# Shaping a nanobody against a Methanothrix ThiamineS protein

A lone arginine stands out in a patch of the Methanothrix ThiamineS protein that is otherwise rich in acidic and hydrophobic side chains. It sits on a strand beside a short helix, and together they form the site addressed here by a 126-residue nanobody.

Target sequence: MISVSVRIFAGVESERQLVLPEGTSYYEILDLLGINPETVAITRDGVPVPFNDLVLPGEIEIIRVVSAG

Starting nanobody: QVQLVESGGGLVQAGGSLRLSCAASGNISIGYIMGWYRQTPGSQRELVATILLSPYNPAGNTNYVDSVKGRFTISGDNAKNTVYLQMSSLKPEDTAVYYCNLLQLPPNAPFQQEYWGQGTQVTVSS

Every structure and outcome below reflects how a computational model sees the interface, and none is a laboratory measurement. Residues are numbered sequentially along each chain, without an antibody numbering scheme.

At the start, the nanobody's CDR3 loop lies along the target strand from R16 to V19. CDR2 meets the helix at target E28, D31 and L32, while I33 of CDR1 rests on target P21 in the connecting loop. Each trial makes swaps in the nanobody and compares the result with the working design, the best one so far.

## Trial 1: Y32R + L105I + P107R

In CDR3, L105 lies against target R16 and L18, and P107 grazes that same arginine. Y32 of CDR1 just reaches target L32. The swaps are predicted to weaken binding, and no reliable pose emerges. Added positive charge near target R16 may be unwelcome, but the three effects cannot be separated.

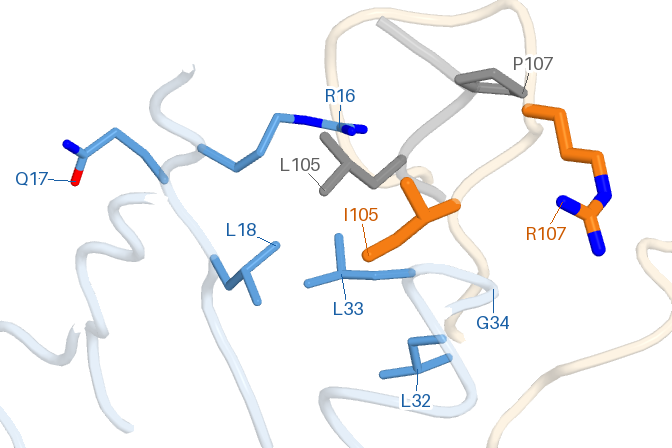
L105I and P107R near target R16, L18 and L32, with old side chains in gray, new ones in orange and target residues in blue. Only one of the repeated predictions is pictured each time, with dashes for its possible hydrogen bonds; some don't hold up in repeat predictions, and the text doesn't count them.

## Trial 2: G31I + L105Y

G31 of CDR1 sits at the edge of target D31 and L32, while L105 covers target R16 and L18. Predicted affinity falls. The model cannot place the variant with confidence, so the cause is open: a branched residue may restrict the loop, or the tyrosine hydroxyl may suit leucine neighbors poorly.

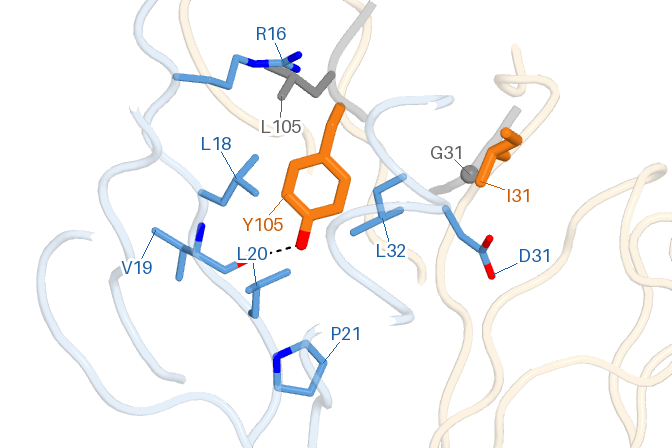
G31I and L105Y with target R16, L18, D31 and L32.

## Trial 3: I33M + Q112V

I33 rests on target P21. In CDR3, Q112 lies over target L18 and V19 and hydrogen-bonds to the V19 backbone. This pair is expected to reduce affinity and leaves the pose uncertain. A valine side chain cannot make that hydrogen bond, a plausible cost, though methionine may contribute too.

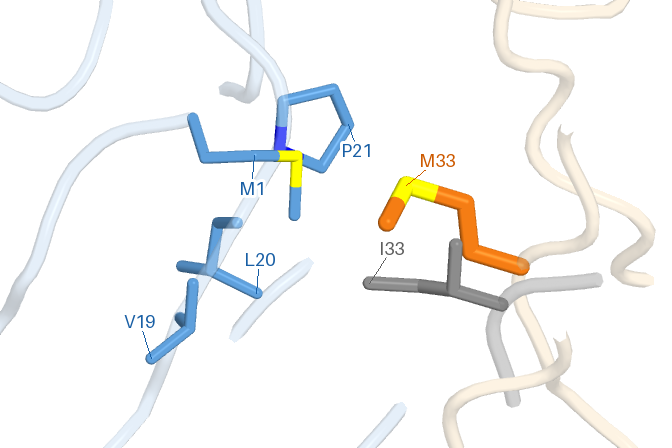
I33M beside target V19, L20 and P21.

## Trial 4: I33W + N108E

Tryptophan replaces the isoleucine on target P21, and glutamate replaces a CDR3 asparagine that skims target R16. The combination is predicted to impair binding. With no dependable pose, there is no evidence that glutamate pairs with the arginine, and the large indole may crowd the proline.

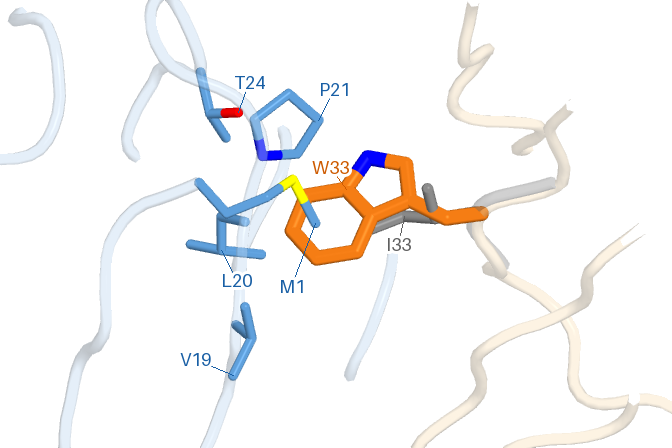
I33W, overlaid on the earlier design's pose, near target V19, P21 and T24.

## Trial 5: I33F + S54N + P110F

These swaps affect all three loops: I33 contacts target P21, S54 hydrogen-bonds to target D31, and P110 shares a backbone hydrogen bond with target Q17. Predicted affinity drops, and the binding geometry is unresolved. Methionine, tryptophan and phenylalanine at position 33 have all appeared in setbacks, which suggests a preference for isoleucine, although each came with other swaps.

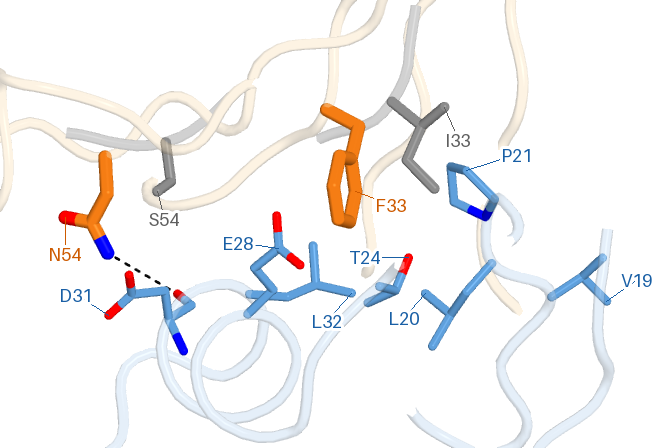
I33F and S54N with target P21, E28, D31 and L32.

## Trial 6: L103R

L103 of CDR3 makes only glancing contact with target M1. Predicted affinity is essentially unchanged, and the working design stays. The arginine merely brushes target V19. Nanobody L52, N61 and N63 gain contacts around target P21 and T24, while I33 leaves P21, P110 loses its bond to target Q17, and Q112 leaves target L18. These shifts may roughly cancel.

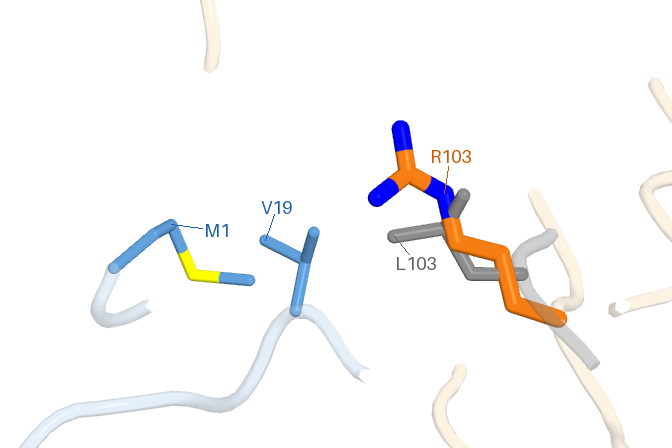
L103R near target M1 and V19.

## Trial 7: I30V + Y56F + P107W

Y56 of CDR2 leans on target D31. I30 of CDR1 and P107 lightly touch target G34 and R16, respectively. Together the swaps are predicted to weaken binding, and no trustworthy pose results. Losing a hydroxyl near an aspartate or a proline's restraint on the loop could each matter.

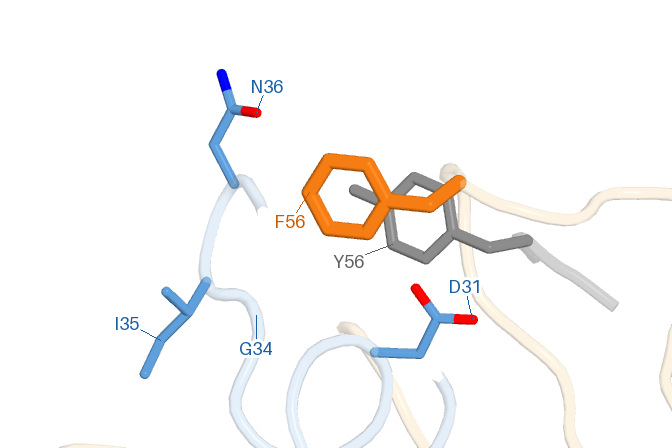
Y56F with target D31, G34, I35 and N36.

## Trial 8: P110I + F111Y

Both CDR3 residues meet target Q17, P110 through a backbone hydrogen bond and F111 through close packing. The pair is predicted to strengthen binding and enters the working design. I110 keeps the backbone bond and adds packing against Q17, while Y111 preserves the aromatic contact. Isoleucine favors extended backbones and may suit a segment running beside a strand, though tyrosine may share the credit.

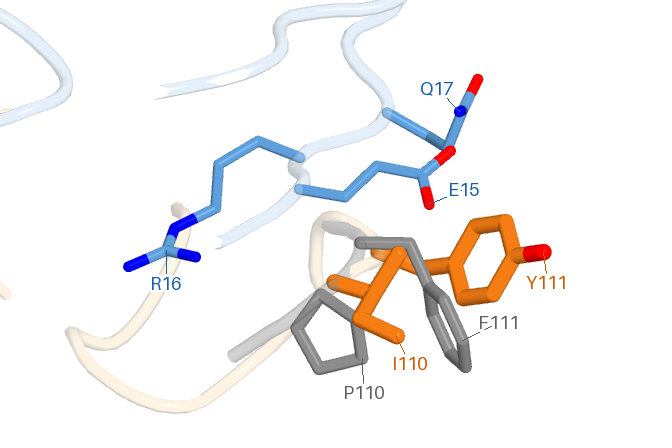
P110I and F111Y beside target E15, R16 and Q17.

## Trial 9: S54A + Y56I + I110T

In the updated design, S54 only grazes target D31, Y56 rests on target G34, and I110 both bonds to and lies against target Q17. Predicted affinity falls sharply, with no credible pose. The swaps remove a hydroxyl and an aromatic ring near the helix and reduce the hydrocarbon surface offered to the strand, so both sides may suffer.

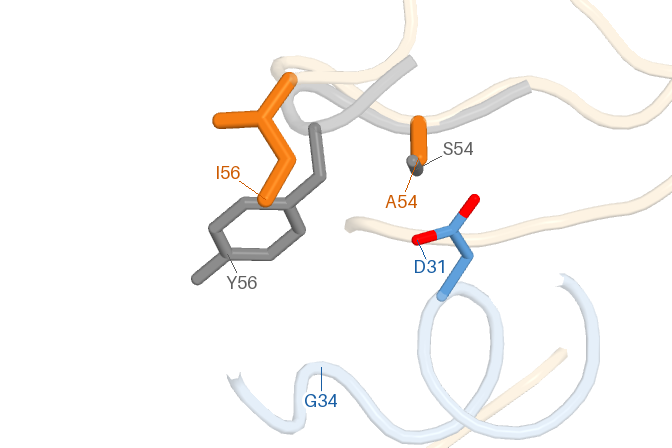
S54A and Y56I, overlaid on the earlier design's pose, near target D31 and G34.

## Trial 10: P107Y + Q112W

The backbone of P107 now hydrogen-bonds to target R16, while Q112 still covers target L18 and V19 and bonds to the V19 backbone. These aromatic swaps are expected to reduce affinity. The pose is again uncertain. As in trial 3, losing the glutamine amide is a possible cause, but the second swap prevents a firm conclusion.

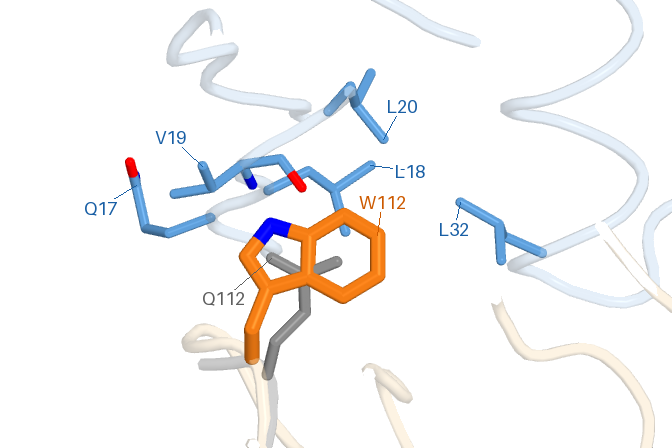
Q112W, overlaid on the earlier design's pose, with target Q17, L18 and V19.

## Trial 11: G31P + Y32V

G31 and Y32 of CDR1 each make slight contact with target L32. Replacing both is predicted to impair binding, and the model settles on no convincing arrangement. Such light contacts explain little; a change in loop shape is one possibility.

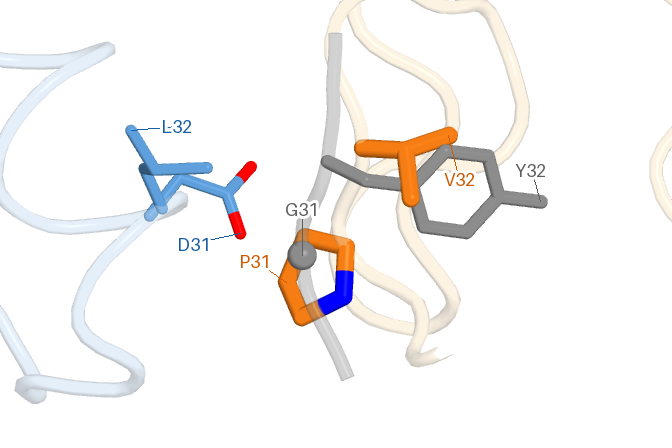
G31P and Y32V near target D31 and L32.

## Trial 12: L105F

L105 currently lies against target R16. With phenylalanine there, predicted affinity declines and the pose becomes unreliable. This single swap shows that the ring is unfavorable in the present design, though no contacts reveal why.

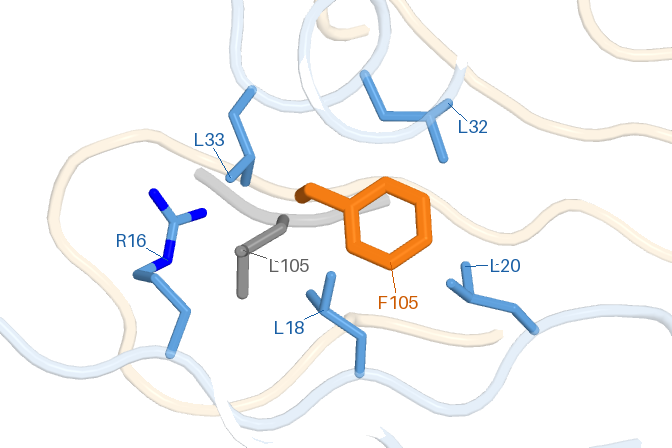
L105F among target R16, L18, L32 and L33.

## Trial 13: L52N + I110L

L52 of CDR2 nestles against target E28 and L32, and I110 holds target Q17 through backbone and side chain. The swaps are predicted to weaken binding greatly. No firm pose remains. Asparagine puts a polar amide where a leucine met a leucine, a likely penalty, and the altered branching at position 110 may add to it.

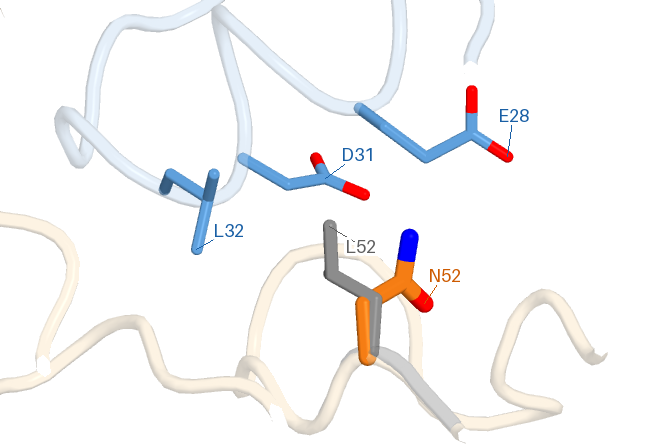
L52N, overlaid on the earlier design's pose, with target E28, D31 and L32.

## Trial 14: G31R

Nanobody G31 has no side chain and scarcely reaches target L32. Arginine here is expected to enhance affinity, and the working design adopts it. R31 forms a salt bridge with target D31, hydrogen-bonds to that residue's backbone, and lies against target L32 and G34. Elsewhere, nanobody Y37, L47 and N57 gain contacts with target M1, P21 and D31, respectively, while Y56 leaves target G34. Complementary charge and added surface probably both help.

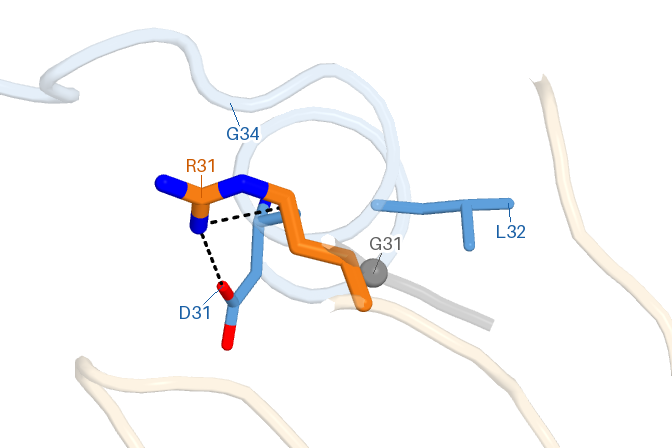
G31R with target D31, L32 and G34.

## Trial 15: R31A + L105F + A109Q

R31 carries the salt bridge to target D31. In CDR3, L105 contacts target R16 and L33, and the A109 backbone hydrogen-bonds to target R16. Predicted affinity rises markedly, and all three swaps are carried forward.

A31 gives up the salt bridge but sits closely against target D31 and L32. F105 lies against target L18 and L32 and bonds through its backbone to target R16, as Q109 also does. Nanobody L52 shifts from target D31 to L32, S54 and P55 close on target D31, and Y37 and L47 lose their contacts.

L105F alone was unfavorable in trial 12, so its effect appears to depend on its surroundings. Alanine at position 31 may let the helix settle in a way that accommodates the ring, but no single swap can claim the gain.

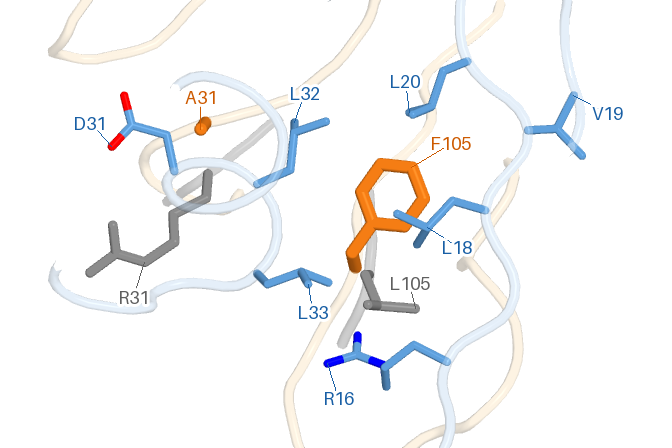
R31A and L105F with target R16, L18, D31 and L32.

## Trial 16: S29P + L103A

S29 of CDR1 has no persistent target contact, and L103 only brushes target M1 and V19. The pair is predicted to improve binding and joins the working design. Neither new residue touches the target consistently, so contacts do not explain the gain. Proline may steady CDR1, or alanine may ease crowding in CDR3.

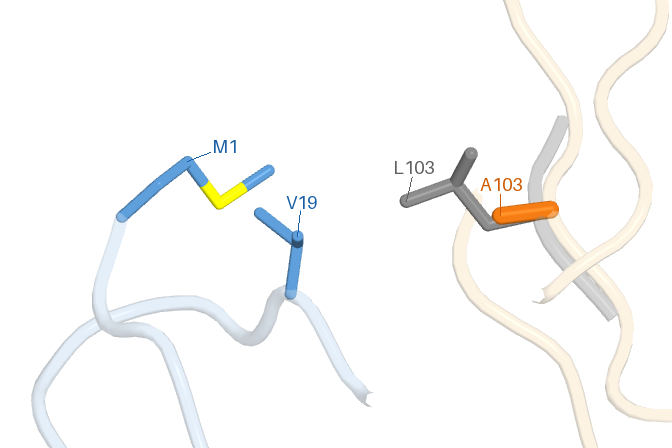
L103A near target M1 and V19.

## The resulting design

The best design overall comes from trial 16 and carries S29P + G31A + L103A + L105F + A109Q + P110I + F111Y. Its interface is modelled with confidence, and its predicted binding is much stronger than that of the starting nanobody.

Final nanobody: QVQLVESGGGLVQAGGSLRLSCAASGNIPIAYIMGWYRQTPGSQRELVATILLSPYNPAGNTNYVDSVKGRFTISGDNAKNTVYLQMSSLKPEDTAVYYCNLAQFPPNQIYQQEYWGQGTQVTVSS

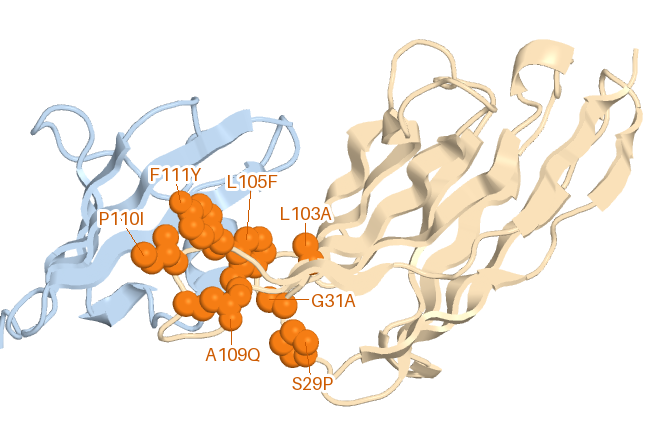
The final complex, with the target in pale blue, the nanobody in pale orange and side chains that differ from the start as orange spheres.

## What this target wants from a binder

Along the target strand, the predictions favor a CDR3 that offers backbone hydrogen bonds. Nanobody F105, P106 and Q109 bond this way to target R16, and I110 pairs with the backbone of target Q17. Isoleucine at 110 and an aromatic ring at 111 cover Q17, while the amide of Q112 reaches the backbone of target V19.

Around target L32, the predictions favor hydrophobic side chains: nanobody A31, I33, L52 and F105, with I33 also on target P21 and F105 on target L18. Phenylalanine at 105 is favored only in the company of A31 and Q109. Target D31 accepts an arginine partner, but the best design surrounds it with A31, S54, P55 and the backbone of Y56. Polar framework residues complete the rim, with N61 bonding to target E28 and G23, and N63 to the backbone of target E22.

The predictions argue against bulkier residues at nanobody position 33, a polar residue at 52, and replacing Y56, P107 or Q112. Each warning comes from combined swaps, so it is a caution and not a rule for that position alone.